User: The target is a bacterial DUF488 domain-containing protein: MKKYQLFTVGYEGRQIDEFISYLKQFNVDKLIDIREIPLSRKRGFSKTSLRIRLEQENIEYIHIKALGSPSSIRNQLRFDWNYDNFFKSYDEHLSNNMNSVKEVLDILSKGNTCIMCFERSHEKCHRNVVADKIKEYDGNGLQIRHI

The starting nanobody, numbered sequentially along its chain, is: AVQLQASGGGFVQPGGSLRLSCAASGFTISTYWMGWFRQAPGKEREFVSAIDGEDGETYYADSVKGRFTISRDNSKNTVYLQMNSLRAEDTATYYCARITEGLGDSLYFINSYDVWGQGTQVTVSS

Predicted starting complex, target first:
């Protein structure tokens, strides 16, 4: 049975070799990096290093900057710890960047696709809003699988 | 030896323009993030702009958005900063710098950058 699904993942608490193996376990063909600034102190997770490692395993790396949570929104969250306002502000940002949501669906049509940010739990990450918006925009029974 | 050489500073009136250059030797800029910082007398070094070496995505401090443009020429191994509509508060020594992946997770912190050029002075005054 074919599954029409989009994966989401966070790299918090994972080393690069473990992360790559995890993606391969789910037969991910395409990783979409939705960090605004794709840099990390964790070895292997900055843009160039991550792309090289993924491509060695035949996983395409794509960075979509517009799907990142803007620094102003993240800084406000660090100040007030108000996740409701964070997700409201991010949803407004995403509504102004719907061409990027359409880009994810185009990528998904070409292979098993996973969107990635830092947080282990999707529940406190903007990737949850992205995934929901994609499913809503698609309207064709897309399953979201948080892995 | 890995080196960055910044040049193109000078004295300019408010509203004027300057173009800074950062020539790299000992490495190829096309695979690195490159950035500009500035430091006014008695102040800390602050982020100005950065360019992703791989696909050329650009980033700007809010104070310079719309006035400054970062670019690169890989054939000359050089990064540029076009500064338009200059203001007195832009007076500073300007430094270019390279990010080595793994040092930091922010463009705004000097600790993300492992190679620094000599500064070039920009003075904006009537």
């Amino acid at each position: 049975m074919k599954k029409y699904q989009l994966f989401t993942v966070g790299y918090e608490g994972r080393q690069i070799d473990e992360f790559i193996s995890y993606l391969k376990q789910f037969n991910v063909d395409k990783l979409i990096d939705i960090r605004e600034i794709p840099l990390s102190r964790k070895r292997g997770f900055s843009k160039t290093s991550l792309r090289i490692r993924l491509e060695q395993e035949n996983i395409e790396y794509i960075h979509i900057k517009a799907l990142g949570s803007p620094s102003s929104i993240r800084n406000q969250l660090r100040f007030d710890w108000n996740y409701d306002n964070f997700f409201k502000s991010y949803d407004e940002h995403l509504s102004n960047n719907m061409n990027s949501v359409k880009e994810v669906l185009d990528i998904l049509s070409k292979g098993n696709t996973c969107i990635m940010c830092f947080e282990r739990s999707h529940e406190k990450c903007h990737r949850n809003v992205v995934a929901d918006k994609i499913k809503e925009y698609d309207g064709n029974g897309l399953q979201i699988r948080h892995i | 030896a890995v080196q960055l050489q910044a040049s193109g500073g000078g004295f300019v009136q408010p509203g004027g323009s300057l173009r800074l250059s950062c020539a790299a030797s000992g490495f190829t800029i096309s695979t690195y993030w490159m950035g500009w910082f500035r430091q006014a007398p008695g102040k800390e070094r602050e982020f100005v702009s950065a360019i992703d070496g791989e696909d050329g995505e650009t980033y700007y401090a809010d104070s310079v958005k719309g006035r400054f443009t970062i670019s690169r020429d890989n054939s000359k191994n050089t990064v540029y900063l076009q500064m338009n509509s200059l203001r007195a508060e832009d007076t500073a020594t300007y430094y270019c710098a390279r990010i080595t992946e793994g040092l930091g997770d922010s463009l705004y912190f000097i600790n993300s950058y492992d190679v620094w050029g000599q500064g070039t002075q920009v003075t904006v005054s009537s």

Every structure and binding outcome here comes from prediction rather than measurement. What does p.Thr31Ser/p.Leu103Asp do to the nanobody?

Reply: It is predicted to impair binding, so the start remains the working design. The binder's Thr31, in CDR1, has no stable contact, and its Leu103, in CDR3, only grazes target Arg41. The candidate cannot be placed reliably, and those sparse contacts do not explain why.

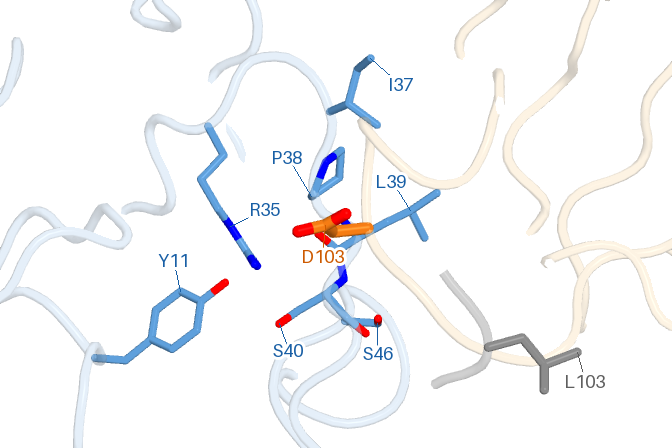
p.Leu103Asp overlaid on the earlier pose near target Pro38, Leu39 and Ser40, with the old side chain gray, the new orange and target residues blue. The close-ups each come from a single predicted structure, whose polar contacts are dashed; the text goes by what most predictions agree on, which may be fewer bonds.

User: What about p.Thr31Ser/p.Trp33Phe/p.Tyr59Trp?

Reply: This is expected to help, and becomes the working design. In CDR2, Trp59 keeps tyrosine's hydrogen bond to the target's Glu36 backbone and its contacts with Ile37 and Lys65, while the larger ring also reaches Pro38. In CDR1, Phe33 retains target Pro38 and Leu39 and adds Lys47; Ser31 stays unengaged. Binder Glu54 and Glu101 lose hydrogen bonds to target Thr48. Broader packing may outweigh that, but this candidate isolates no single mutation.

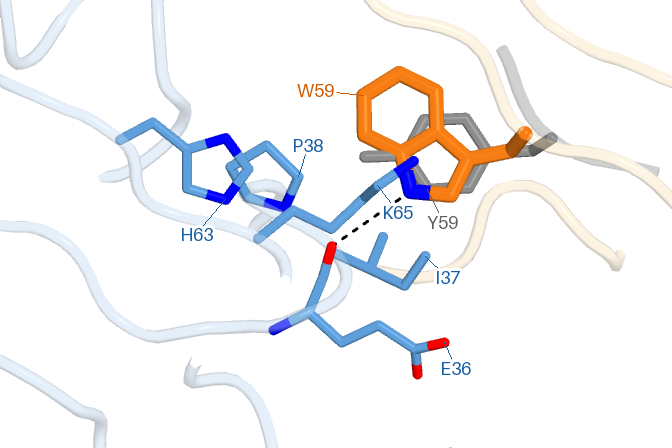
p.Tyr59Trp beside target Glu36, Ile37, Pro38 and Lys65.

User: And p.Leu103Gln/p.Leu107Val/p.Tyr108Lys?

Reply: These CDR3 mutations are predicted to be very damaging. In the working design, Leu107 rests against target Ile37 and Leu39, Tyr108 also meets Ile37, and Leu103 is peripheral. Shortening one side chain and charging its neighbor may spoil this hydrophobic cover, though no dependable pose emerges.

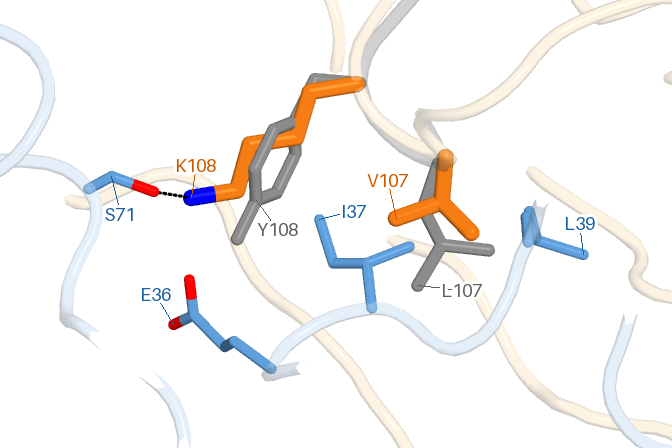
p.Leu107Val/p.Tyr108Lys near target Ile37 and Leu39.

User: How does p.Trp59Phe/p.Glu101Ile/p.Gly104Thr fare?

Reply: It is expected to hurt badly, leaving the binding mode uncertain. Phenylalanine cannot donate Trp59's hydrogen bond, and isoleucine cannot reproduce the one from CDR3's Glu101 to target Ser49. Threonine adds bulk where Gly104 skims target Leu39, Ser40 and Arg41. Any of these could contribute.

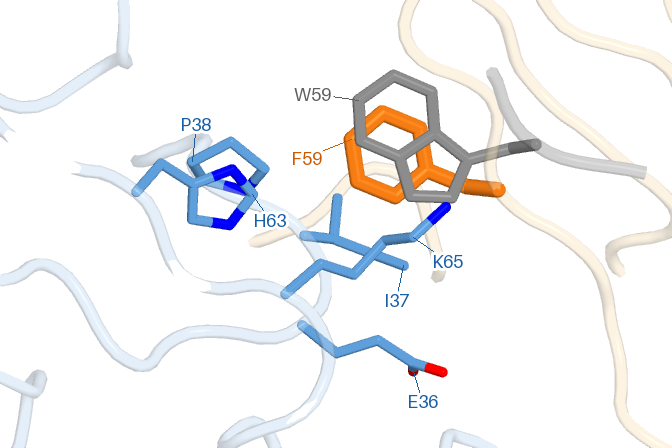
p.Trp59Phe beside target Glu36, Pro38 and Lys65.

User: What happens with p.Glu54Asp?

Reply: It is predicted to improve binding and is carried forward. Both acids at this CDR2 position form a salt bridge with target Arg51. The shorter aspartate may hold it with less flexibility, but the contacts themselves show no difference.

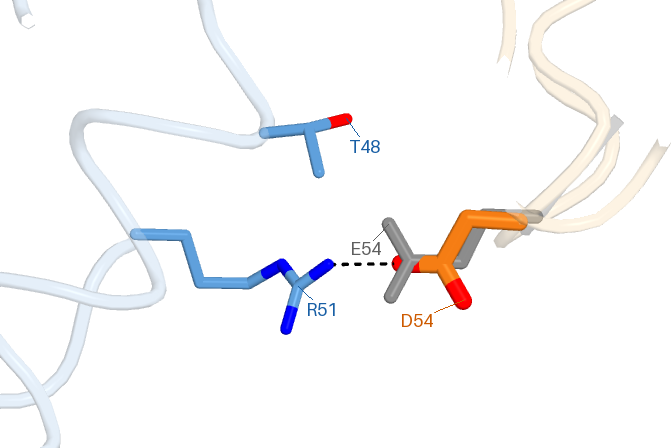
p.Glu54Asp near target Thr48 and Arg51.

User: And p.Gly104Tyr?

Reply: That is predicted to impair binding severely. Tyrosine merely brushes target Leu39, Ser40 and Arg41, as glycine does. Meanwhile binder Phe33 loses target Pro38 and Lys47, and binder Glu101 loses target Ser46, suggesting that accommodating the ring shifts the interface.

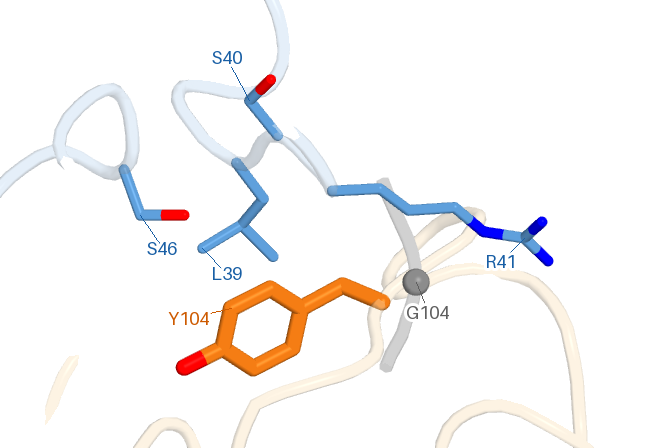
p.Gly104Tyr beside target Leu39, Ser40 and Arg41.

User: What about p.Asp55Ala/p.Gly104Pro?

Reply: The pair is expected to hurt greatly. Alanine removes the charge behind CDR2's Asp55 salt bridge to target Lys47, while proline restricts the CDR3 backbone. With no trustworthy pose, either explanation remains plausible.

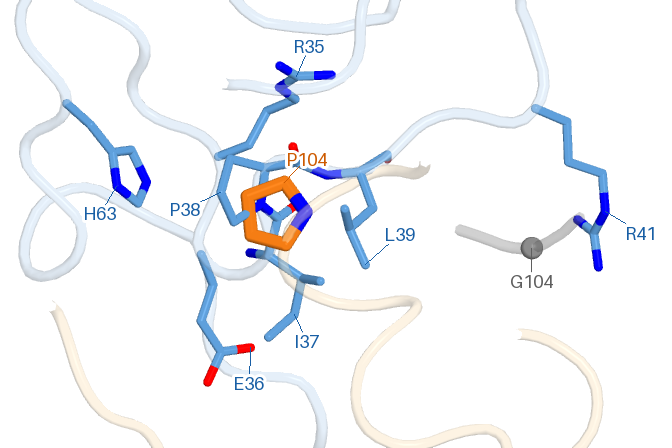
p.Gly104Pro overlaid on the earlier pose near target Leu39 and Arg41.

User: How about p.Trp33Phe's reversal, paired with another mutation: p.Phe33Trp/p.Phe109Arg?

Reply: This candidate is predicted to be advantageous and becomes the working design. Trp33 meets the same target residues as phenylalanine, and CDR3 position 109 has no lasting contact either way. Binder Glu101 regains packing and a backbone hydrogen bond with target Thr48, although binder Glu57, Trp59 and Ile99 lose packing against target Lys65, Ile37 and Leu39, respectively. Better seating of Glu101 may matter, but neither mutation can be credited alone.

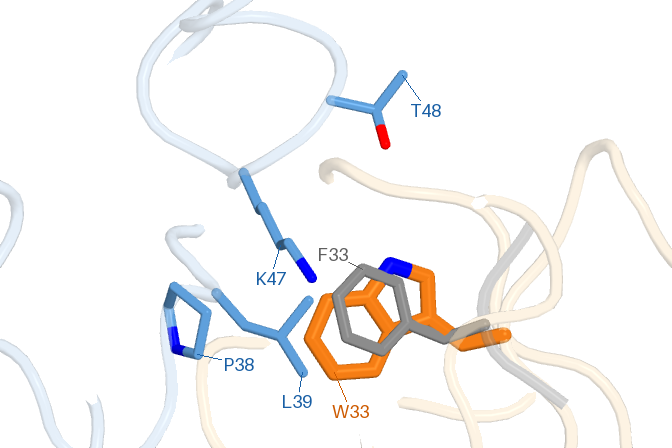
p.Phe33Trp among target Pro38, Leu39, Lys47 and Thr48.

User: What does p.Leu107Ile do?

Reply: It is predicted to be highly damaging. Leucine spans target Ile37 and Leu39, whereas isoleucine reaches only Ile37, and binder Glu101 loses those regained Thr48 contacts. The side chains are equally large, so the position of the branch probably matters.

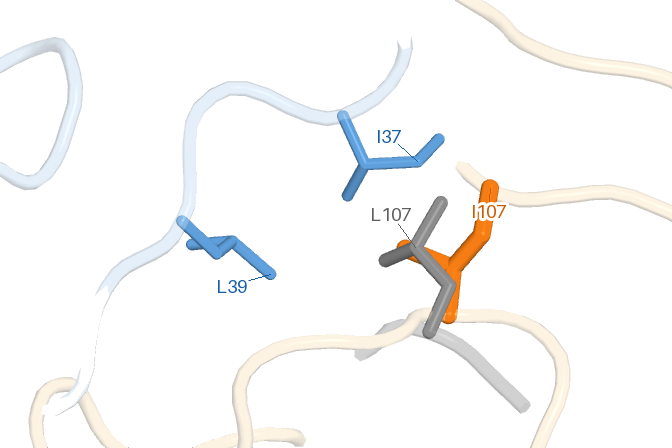
p.Leu107Ile beside target Ile37 and Leu39.

User: And p.Asp55Ile/p.Thr58Asp/p.Asp105Glu?

Reply: Together they are predicted to impair binding sharply, with no reliable placement. Isoleucine cannot keep the salt bridge to target Lys47. The other mutations alter CDR2's Thr58, whose backbone hydrogen-bonds to target Lys65, and lengthen CDR3's Asp105, which lies against target Ser40. Their separate costs are unknown.

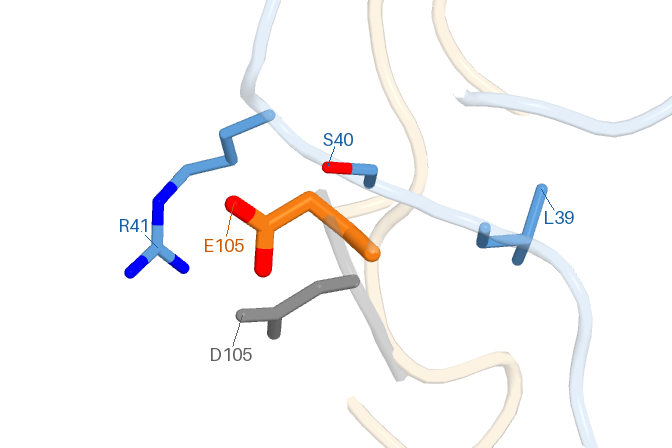
p.Asp105Glu overlaid on the earlier pose near target Leu39, Ser40 and Arg41.

User: What about p.Trp59Tyr?

Reply: Expect it to hurt considerably. Tyrosine preserves the bond to the target's Glu36 backbone and the Lys65 contact, but sits against Ile37 instead of Pro38. Binder Trp33 also loses target Lys47. This single mutation suggests that tryptophan's broader ring contributes beyond its hydrogen bond.

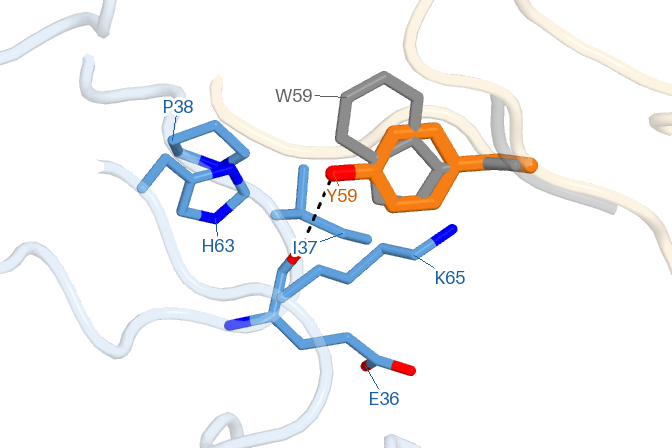
p.Trp59Tyr beside target Glu36, Ile37, Pro38 and Lys65.

User: How does p.Asp54Tyr/p.Thr58Arg fare?

Reply: It is predicted to be very damaging. Tyrosine removes the acid paired with target Arg51, and arginine brings positive charge near target Lys65. Both plausibly suit this basic surface poorly, though the candidate's pose is unresolved.

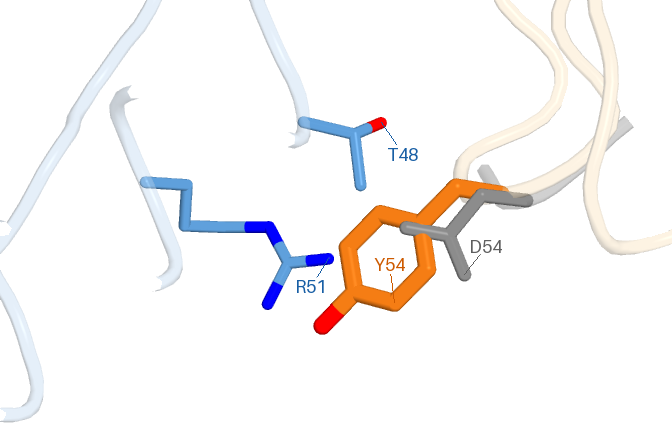
p.Asp54Tyr overlaid on the earlier pose near target Thr48 and Arg51.

User: And p.Glu101Gln/p.Gly104Trp/p.Leu107Tyr?

Reply: These are expected to hurt severely, and yield no convincing pose. Glu101 hydrogen-bonds to the backbones and side chains of target Thr48 and Ser49, a network neutral glutamine may weaken. Large rings at binder positions 104 and 107 could also crowd target Leu39.

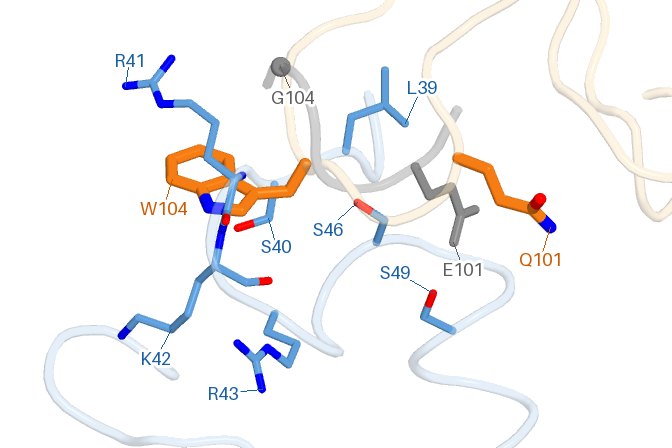
p.Glu101Gln/p.Gly104Trp overlaid on the earlier pose near target Leu39, Arg41, Ser46 and Ser49.

User: What happens with p.Asp52Gln/p.Trp59Ile?

Reply: Binding is predicted to be greatly impaired. Glutamine lacks the charge that pairs CDR2's Asp52 with target Lys47, and isoleucine lacks Trp59's ring and hydrogen-bond donor. Either loss might explain why the candidate cannot be positioned with confidence.

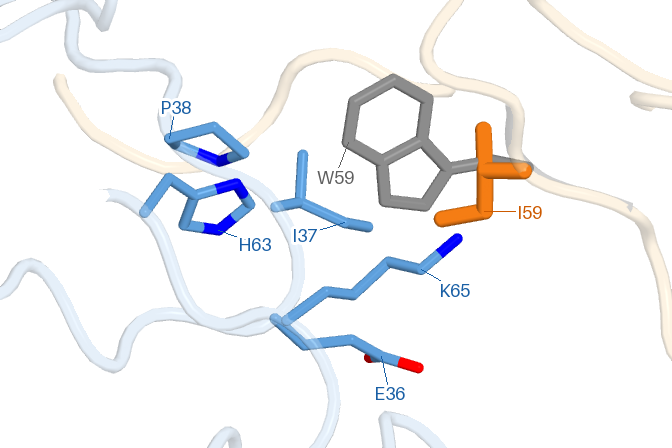
p.Trp59Ile overlaid on the earlier pose near target Glu36, Pro38 and Lys65.

User: What about p.Gly104Leu?

Reply: It is predicted to be strongly damaging. Leucine gains packing against target Leu39 and a backbone-to-backbone hydrogen bond with target Arg41. However, binder Glu101 loses target Ser46 and its bond to the Thr48 backbone, and binder Asp105 leaves target Ser40. The local gains seem to displace the surrounding loop.

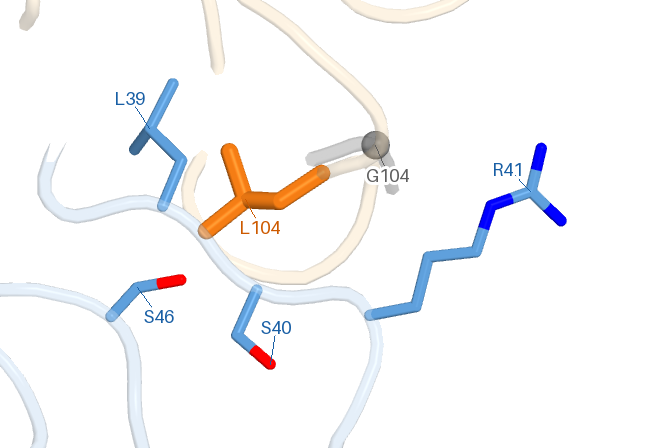
p.Gly104Leu beside target Leu39, Ser40, Arg41 and Ser46.

User: And p.Tyr108Glu?

Reply: This is expected to hurt substantially. Tyr108 lies against target Ile37 and Ser71. A carboxylate is probably a poor substitute for a ring beside nonpolar isoleucine, although the new arrangement is uncertain.

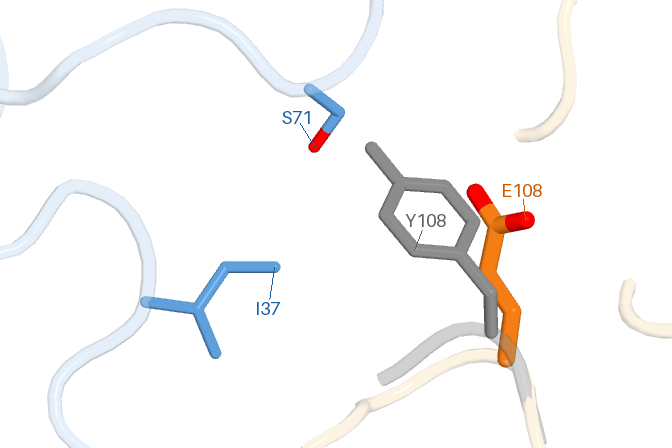
p.Tyr108Glu near target Ile37 and Ser71.

User: How does p.Trp33Tyr/p.Asp54Asn fare?

Reply: It is predicted to impair binding heavily. Tyr33 keeps target Leu39 but loses Pro38 and Lys47, and neutral Asn54 only grazes target Arg51, without the salt bridge. Binder Asp105 also loses target Ser40. A new hydrogen bond from binder Tyr108 to target Glu36 apparently cannot compensate.

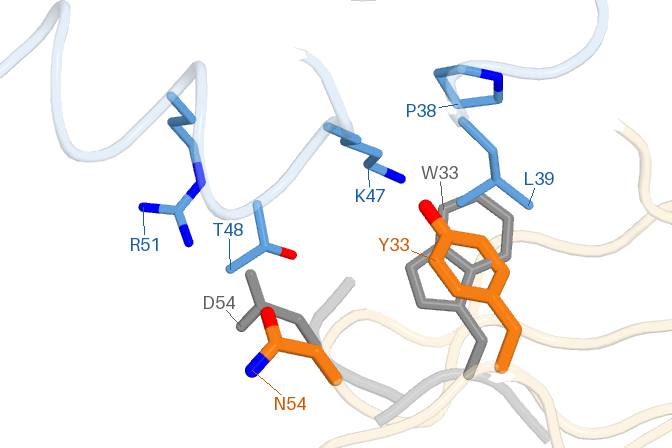
p.Trp33Tyr/p.Asp54Asn near target Pro38, Leu39, Lys47 and Arg51.

User: Which candidate ranks highest overall?

Reply: The one carrying p.Thr31Ser/p.Glu54Asp/p.Tyr59Trp/p.Phe109Arg, which is predicted to bind far better than the start: AVQLQASGGGFVQPGGSLRLSCAASGFTISSYWMGWFRQAPGKEREFVSAIDGDDGETWYADSVKGRFTISRDNSKNTVYLQMNSLRAEDTATYYCARITEGLGDSLYRINSYDVWGQGTQVTVSS

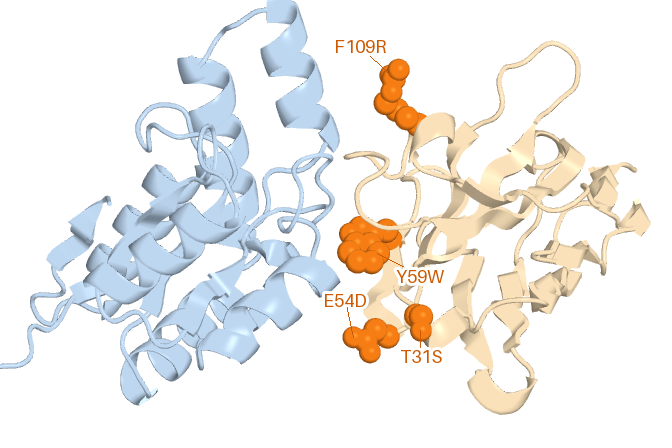
The final complex, with the target pale blue, the binder pale orange and side chains differing from the start as orange spheres.

User: What does this target want from a binder?

Reply: The predictions favor acids facing its basic residues: binder Asp52, Asp55 and Glu57 around target Lys47, and aspartate over glutamate at binder position 54, opposite target Arg51. Binder Glu101 supplies hydrogen bonds to target Thr48 and Ser49, though it is never mutated alone.

They also favor closely fitted hydrophobic cover for target Ile37, Pro38 and Leu39: the binder's Trp33, Trp59, Leu107 and Tyr108, the last three each supported by single mutations. Binder position 104 is best left as glycine, since every candidate replacing it fares far worse.

They disfavor removing the CDR2 acids, though always alongside other mutations here, as well as moving the branch at 107, placing a charge at 108, or adding bulk at 104, even when that bulk makes new contacts.